# Mutating a minibinder against the endoribonuclease YbeY

Target, YbeY from Chloroflexota: MDIDNRTDLIDFIIDENRLHSISENILTHYFDTIPELSLSFITPREIQELNKTYRGYDEVTDVLTFPSDGEVDPETGKEYLGDILICVSRASEQAASSNHPLQNEIELLLIHGLLHLLGYDHSDESQKEEMWALQNEYLDLFNINLGRKPGEDLGY

Starting binder, 64 residues: MLLVKLMILFLRYLKENGMGNLVGKAKVRREEDGSVVVTFESDDYKYIITLDKDENLTIEKEEQ

Backbone model:
Amino acid sequence: MDIDNRTDLIDFIIDENRLHSISENILTHYFDTIPELSLSFITPREIQELNKTYRGYDEVTDVLTFPSDGEVDPETGKEYLGDILICVSRASEQAASSNHPLQNEIELLLIHGLLHLLGYDHSDESQKEEMWALQNEYLDLFNINLGRKPGEDLGY
Amino acid sequence: MLLVKLMILFLRYLKENGMGNLVGKAKVRREEDGSVVVTFESDDYKYIITLDKDENLTIEKEEQ
Repeated sequence: MDIDNRTDLIDFIIDENRLHSISENILTHYFDTIPELSLSFITPREIQELNKTYRGYDEVTDVLTFPSDGEVDPETGKEYLGDILICVSRASEQAASSNHPLQNEIELLLIHGLLHLLGYDHSDESQKEEMWALQNEYLDLFNINLGRKPGEDLGY
Repeated sequence: MLLVKLMILFLRYLKENGMGNLVGKAKVRREEDGSVVVTFESDDYKYIITLDKDENLTIEKEEQ
């Protein structure tokens, strides 16, 4: 997983090794050869504009996902899953309002985005129940403590 | 990261061409030369957008 920070927030500190560990652990359940993906931290303005055109909502969201078309990554020869975009300032607000660390919020959003790239969705009730159950199982597996129960208004 | 830049440049292109309210779905591909390619599909159109490592943008439009 490639991690890229597009924000000017020089005091934004994250444990990237933990993010790599979470993604690899999850992806091992689905693939014999772990695929590549990208994680980008972006601004509220950027994610709002993307959310409008690619999801139809002119509002800031916490996470967006863009799946690949199933092509192999030409640099590594691995399958490419796609991109996860996280709005750090929205994640920071959510973490603060729920009284847990920003790191835990980013880990939640990574898991949520990975499930989307794996083909899970929350657009109907049966898909929603399956996706939420998996998300909660991974939160427990990685000991990610949240001050709230994450809901269906997490991004897509 | 070329993807976010590609997507923002494409949004600007849509707005400049009177399609600022167009909504569609995107899929991402990466090329050997480091280019990023997005396939954007709306009900009536398919766009293939490429941004290379030198930030040269190409937009191809197909009717559906």

The site on YbeY combined a helix (E46, E49, L50, T53, Y54), strands (including D4, I42, F66, P67, D83, L85) and loops (including R6, D69, Y80). The binder met it mainly with its first helix and first strand.

All structures and binding effects here were computed, with no experimental measurements. Each step mutated the baseline, the best design so far. Mutated residues are always the binder's, and the partners they touch are the target's.

## Step 1: L3D + V4T + L22Q

L3 rested against D83, V4 against R6, I42 and L85, and L22 grazed T53. The variant ranked lower, with no reliable bound structure. Putting an acid beside D83 may have contributed, but the mutations were not separated.

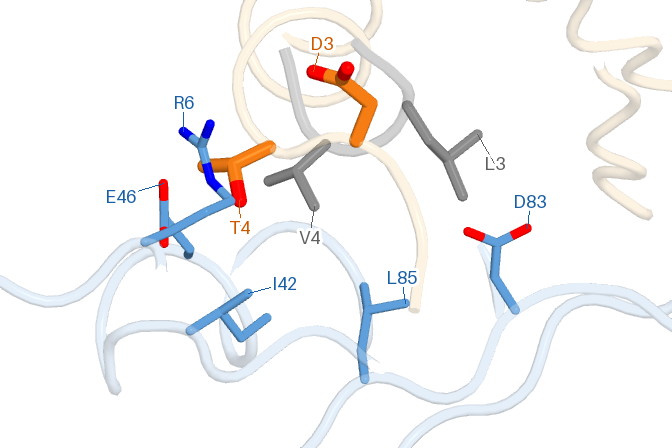
V4T and L3D overlaid on the earlier pose near R6, I42, D83 and L85, with old side chains gray, new ones orange and target residues blue. The close-ups each come from a single predicted structure, whose polar contacts are dashed; a bond that most other predictions lack is treated as absent in the text.

## Step 2: F40T

F40, on the binder's second strand, lay against T53 and Y54. The calculation strongly disfavored threonine and could not place the binder confidently. The smaller, polar side chain probably could not replace the ring's cover of Y54.

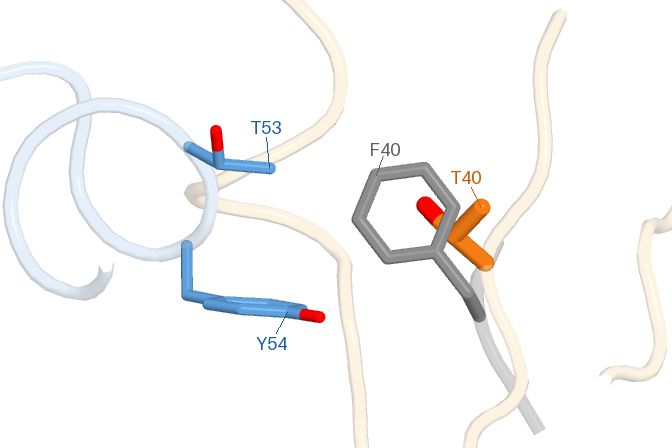
F40T near T53 and Y54, overlaid on the earlier pose.

## Step 3: L22S + V23L + R29H

Loop residues L22 and V23 brushed T53 and touched G56, respectively, while R29 contacted E71 and formed a salt bridge with D69. This combination ranked far lower, its pose uncertain. Losing the positive charge beside D69 was one possible cause.

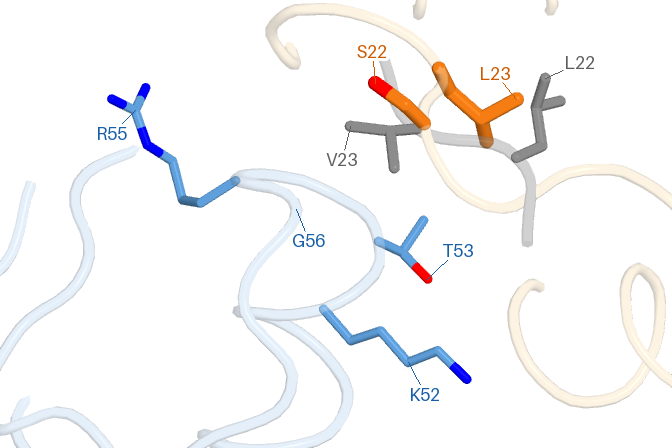
V23L and L22S near T53 and G56, overlaid on the earlier pose.

## Step 4: M1E + L22M + G24L

M1 hydrogen-bonded to D4 through backbone, L22 skimmed T53, and G24 shared a backbone hydrogen bond with T53. The mutations were predicted to impair binding severely, and no dependable pose emerged. Charge repulsion near D4 or crowding in the loop could have been responsible.

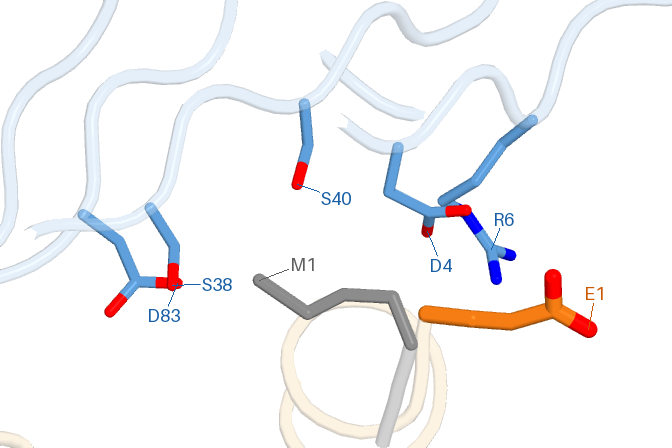
M1E near D4, R6 and D83.

## Step 5: L3K + I8R + E31G

L3 touched D83, I8 touched E46, and E31 had no consistent partner. The variant ranked far lower and lacked a trustworthy pose. Apparently, offering positive charges to nearby acids was not enough, though glycine could also have weakened the binder's strand.

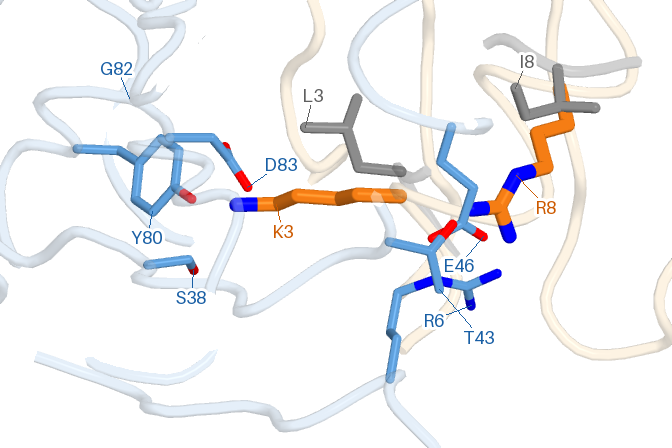
I8R and L3K near E46 and D83, overlaid on the earlier pose.

## Step 6: L3F

L3, early in the binder's first helix, reached only D83. Phenylalanine was strongly favored by the calculation and became the baseline. F3 kept D83 and added F66 and L85, suggesting that its larger ring filled a hydrophobic patch leucine could not span.

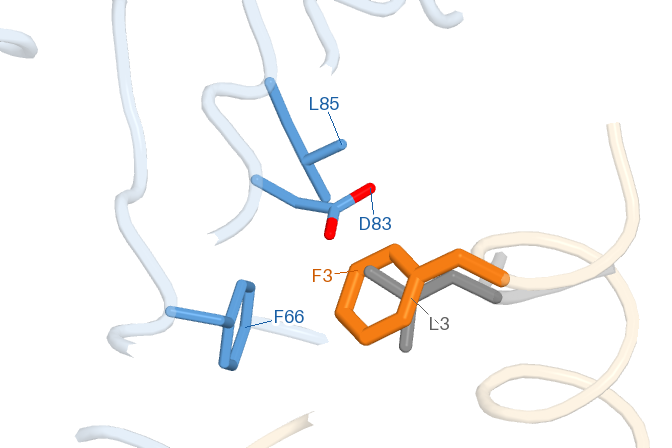
L3F among F66, D83 and L85.

## Step 7: M1S + I8L

M1 touched D2 and D4, with a backbone hydrogen bond to D4, and helical I8 now leaned on L50. The pair ranked higher and was carried forward. S1 kept the D4 bond, while L8 reached both E46 and L50. Leucine may have fitted the target helix better, but neither mutation was tested alone.

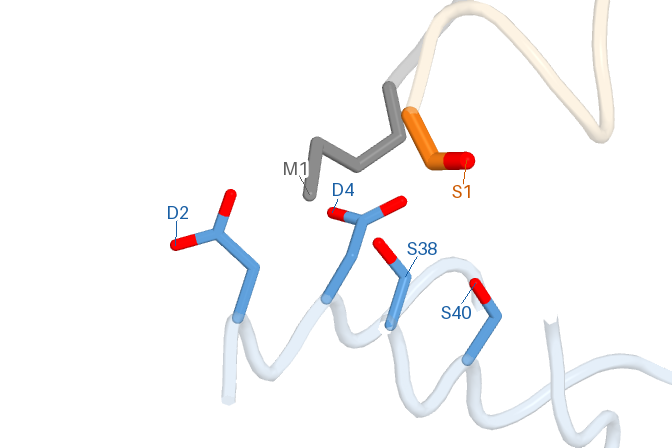
M1S near D2, D4, S38 and S40.

## Step 8: G20Y + G24F + R30F

G20 grazed K52 and G24 bonded to the T53 backbone. R30 hydrogen-bonded to S38 and Y80 and paired with D83. These aromatic replacements were expected to hurt binding badly. Y20 found no partner, F24 added Y54, and F30 traded its polar bonds for packing against D73, P74 and Y80. The binder also lost its S1–D4 and F3–L85 contacts, so the rings may have displaced it.

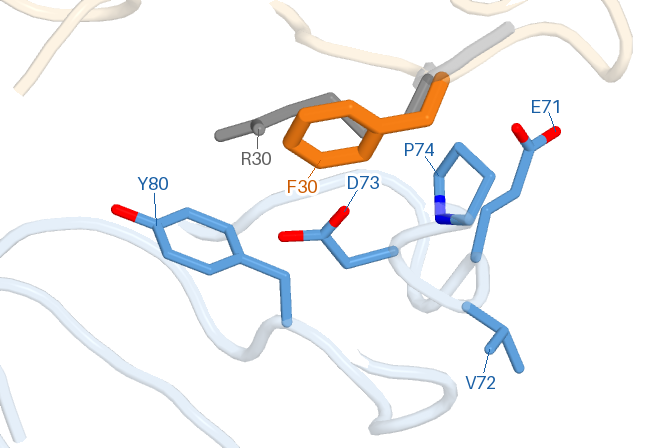
R30F near D73, P74 and Y80, with the old binder overlaid on the new pose.

## Step 9: V23I + R30K + S42T

V23 touched G56, R30 engaged S38, Y80 and D83, and binder S42 had no steady partner. The ranking hardly moved, and the baseline stayed. I23 still touched G56, T42 remained unengaged, and K30 retained only Y80. The arginine's polar bonds seemed dispensable, though a new hydrogen bond from binder T39 to D69 may have compensated.

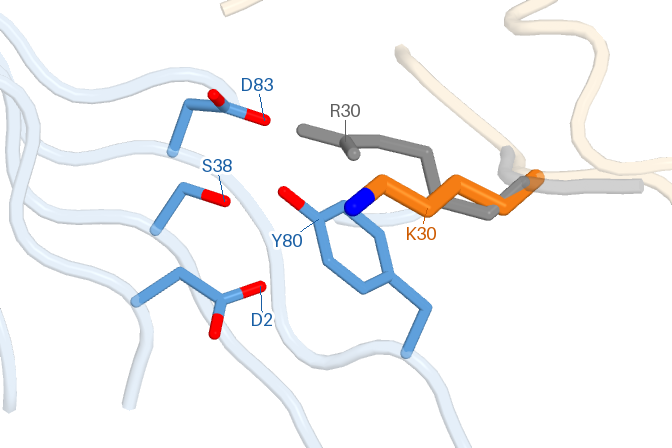
R30K near S38, Y80 and D83.

## Step 10: F3D

F3 sat against F66, D83 and L85. Aspartate ranked far lower, leaving the binder without a credible pose. It probably both emptied the hydrophobic patch and repelled D83.

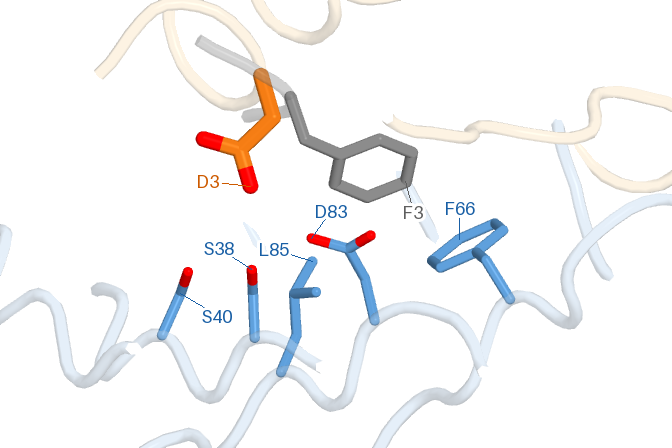
F3D near F66, D83 and L85, overlaid on the earlier pose.

## Step 11: N21Y + L22H

These loop residues made only glancing contact, N21 with K52 and L22 with T53. The calculation strongly disfavored the pair. Y21 settled against K52 and H22 still grazed T53, but the binder's L11–Y54, V23–G56 and G24–T53 contacts disappeared. The loop had probably shifted.

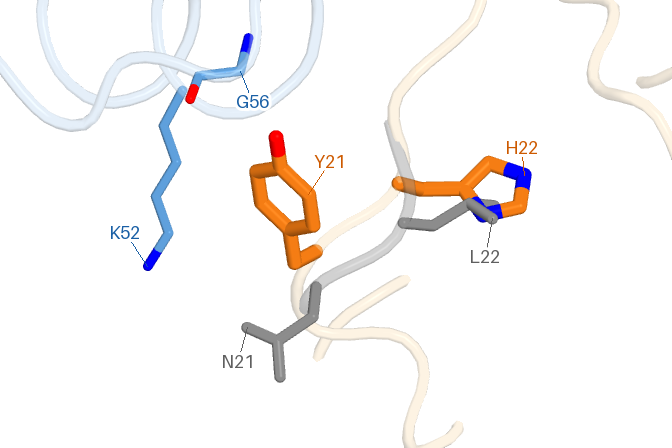
N21Y and L22H near K52 and G56.

## Step 12: L11Y + R30A

Helical L11 touched E49, L50, T53 and Y54, while R30 engaged S38, Y80 and D83. Predicted binding was essentially unchanged, so neither mutation was kept. Y11 retained only E49, and A30 only Y80. Neither original side chain looked essential, although new contacts, including a hydrogen bond from binder S1 to D83, may have offset the losses.

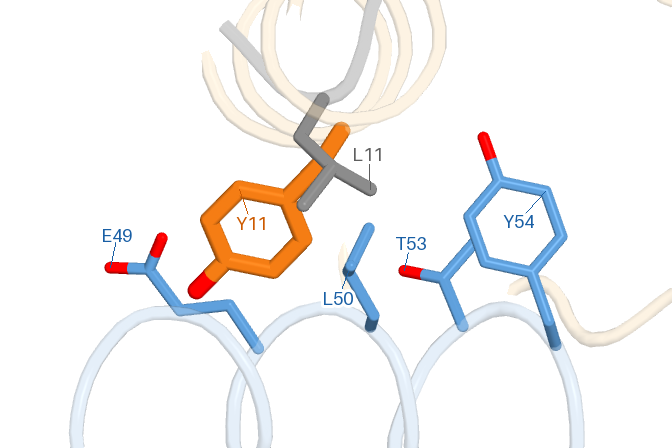
L11Y near E49, L50, T53 and Y54.

## Step 13: F3L

F3 spanned F66, D83 and L85. Restoring leucine was predicted to impair binding. L3 again reached only D83, and the binder's R30 lost its salt bridge there, supporting the idea that this position needed the ring's reach.

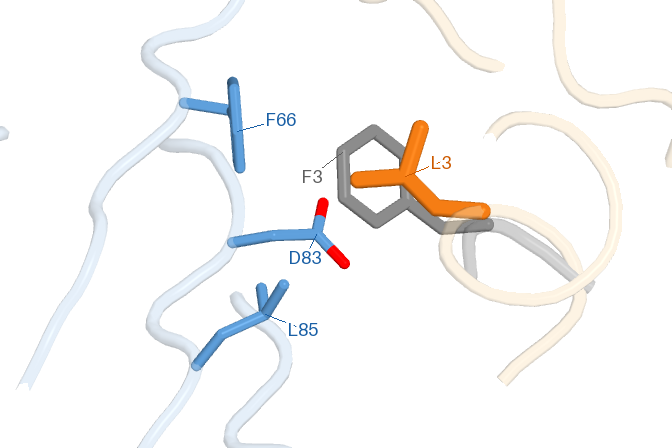
F3L among F66, D83 and L85.

## Step 14: S1N + F3L + V28T

S1 bonded to D4, and F3 covered F66, D83 and L85. V28 touched Y80 and paired with the backbones of P67 and D69. The variant ranked lower. N1 added hydrogen bonds to S40 and D83, L3 kept only D83, and T28 exchanged P67 and Y80 for a bond to S68. F3L alone might explain the decline, and the new bonds did not rescue it.

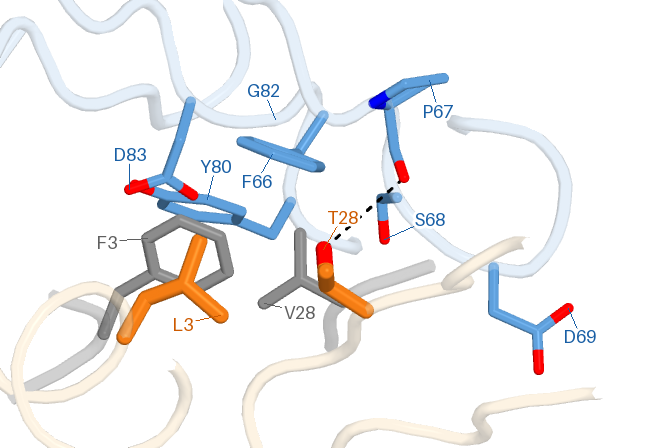
V28T and F3L near F66, P67, S68, D69 and D83.

## Step 15: E32D

Loop residue E32 had no lasting contact in this baseline. Aspartate ranked about the same and was not adopted. D32 lay near the like-charged E79, with no evident penalty, perhaps because it was exposed to solvent.

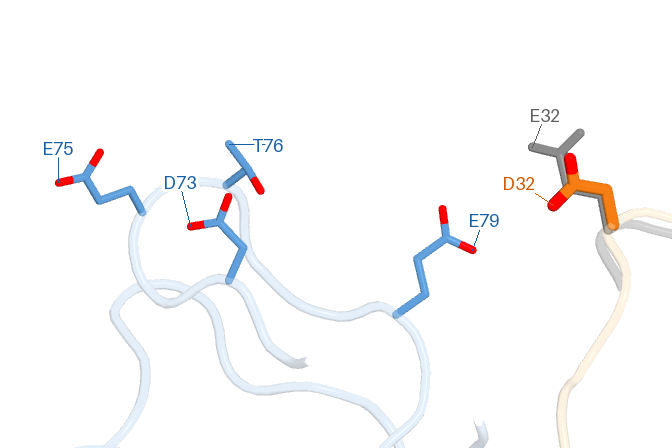
E32D near D73, E75 and E79.

## Step 16: G24N

G24 shared a backbone hydrogen bond with T53. Asparagine was expected to hurt binding substantially. N24 made no steady contact, and the binder's L11 lost L50 and Y54 while V23 lost G56. Glycine allows backbone angles that other residues disfavor, so the loop's shape may have depended on it.

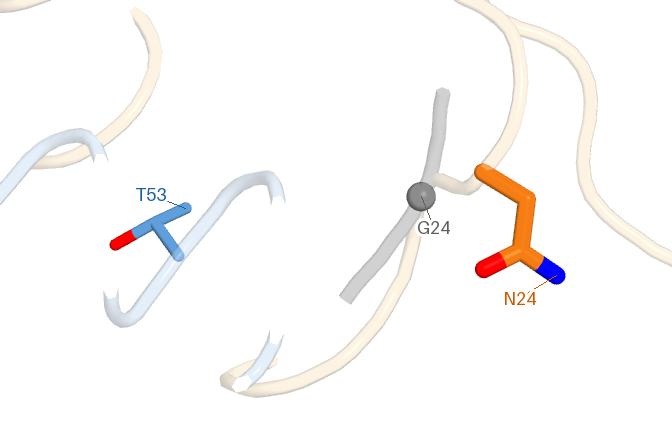
G24N near T53.

## Step 17: E32R

E32 still had no regular partner. Reversing its charge left the ranking about level and the baseline in place. R32 formed a salt bridge with D73 and touched P74, while binder K27 lost D69. An exposed salt bridge at the rim may have been worth little.

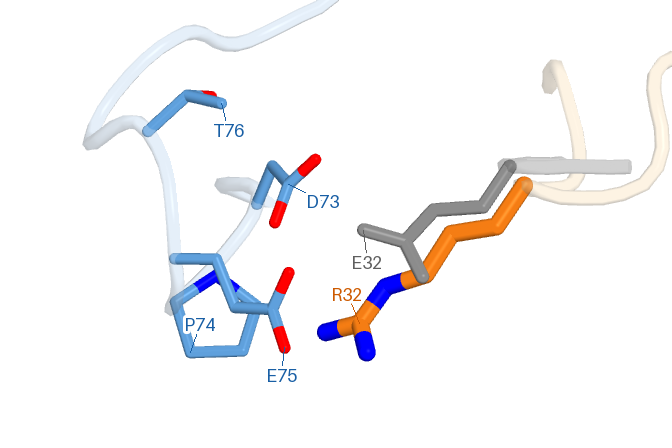
E32R near D73 and P74.

## Step 18: L11G + V23I + Y47F

L11 touched E49, L50, T53 and Y54, V23 touched G56, and Y47, on the binder's third strand, had no steady partner. The combination was predicted to improve binding and became the baseline. G11 only skimmed T53 and Y54, and neither I23 nor F47 engaged the target.

Elsewhere on the binder, L8 gained E49, F10 gained Y54, and R12 replaced K15 in a salt bridge with E49. The G24–T53 bond was lost. Removing leucine's bulk may have let the helix reseat, but no mutation could be credited individually.

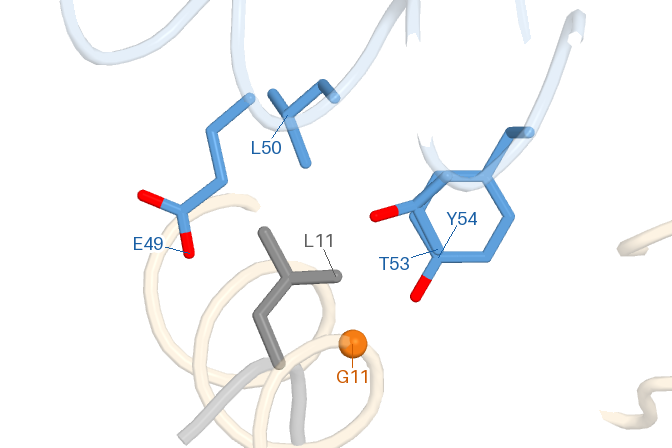
L11G near E49, L50, T53 and Y54.

## The final design

The best design carried M1S + L3F + I8L + L11G + V23I + Y47F. It ranked far higher than the start, with a confidently predicted interface.

Final binder: SLFVKLMLLFGRYLKENGMGNLIGKAKVRREEDGSVVVTFESDDYKFIITLDKDENLTIEKEEQ

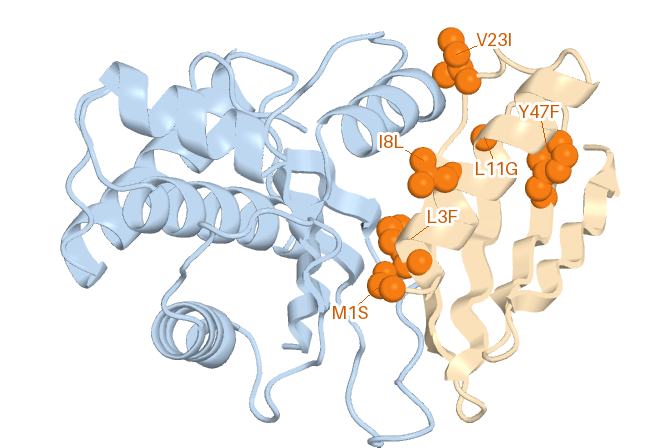
The final complex, with the target pale blue, the binder pale orange and side chains that differ from the start shown as orange spheres.

## What this target wants from a binder

The predictions most clearly favored phenylalanine at binder position 3, against target F66, D83 and L85, and at position 40, against Y54. They also favored glycine at 24, seemingly for loop shape, since the best design did without its hydrogen bond.

In the final model, the binder's hydrophobic V4, M7, L8 and F10 covered target I42, L85, F66, L50 and Y54. Binder V28 paired with the P67 and D69 backbone, while R12 and R29 supplied positive charge to E49 and D69. These roles were not tested individually. Positions 11, 30 and 32 appeared more tolerant.

The calculations argued against smaller or acidic residues at position 3, threonine at 40, and replacing G24. Combinations that added bulky rings to the loop at binder positions 20–24 also ranked far lower, and extra polar bonds alone were no guarantee of better predicted binding.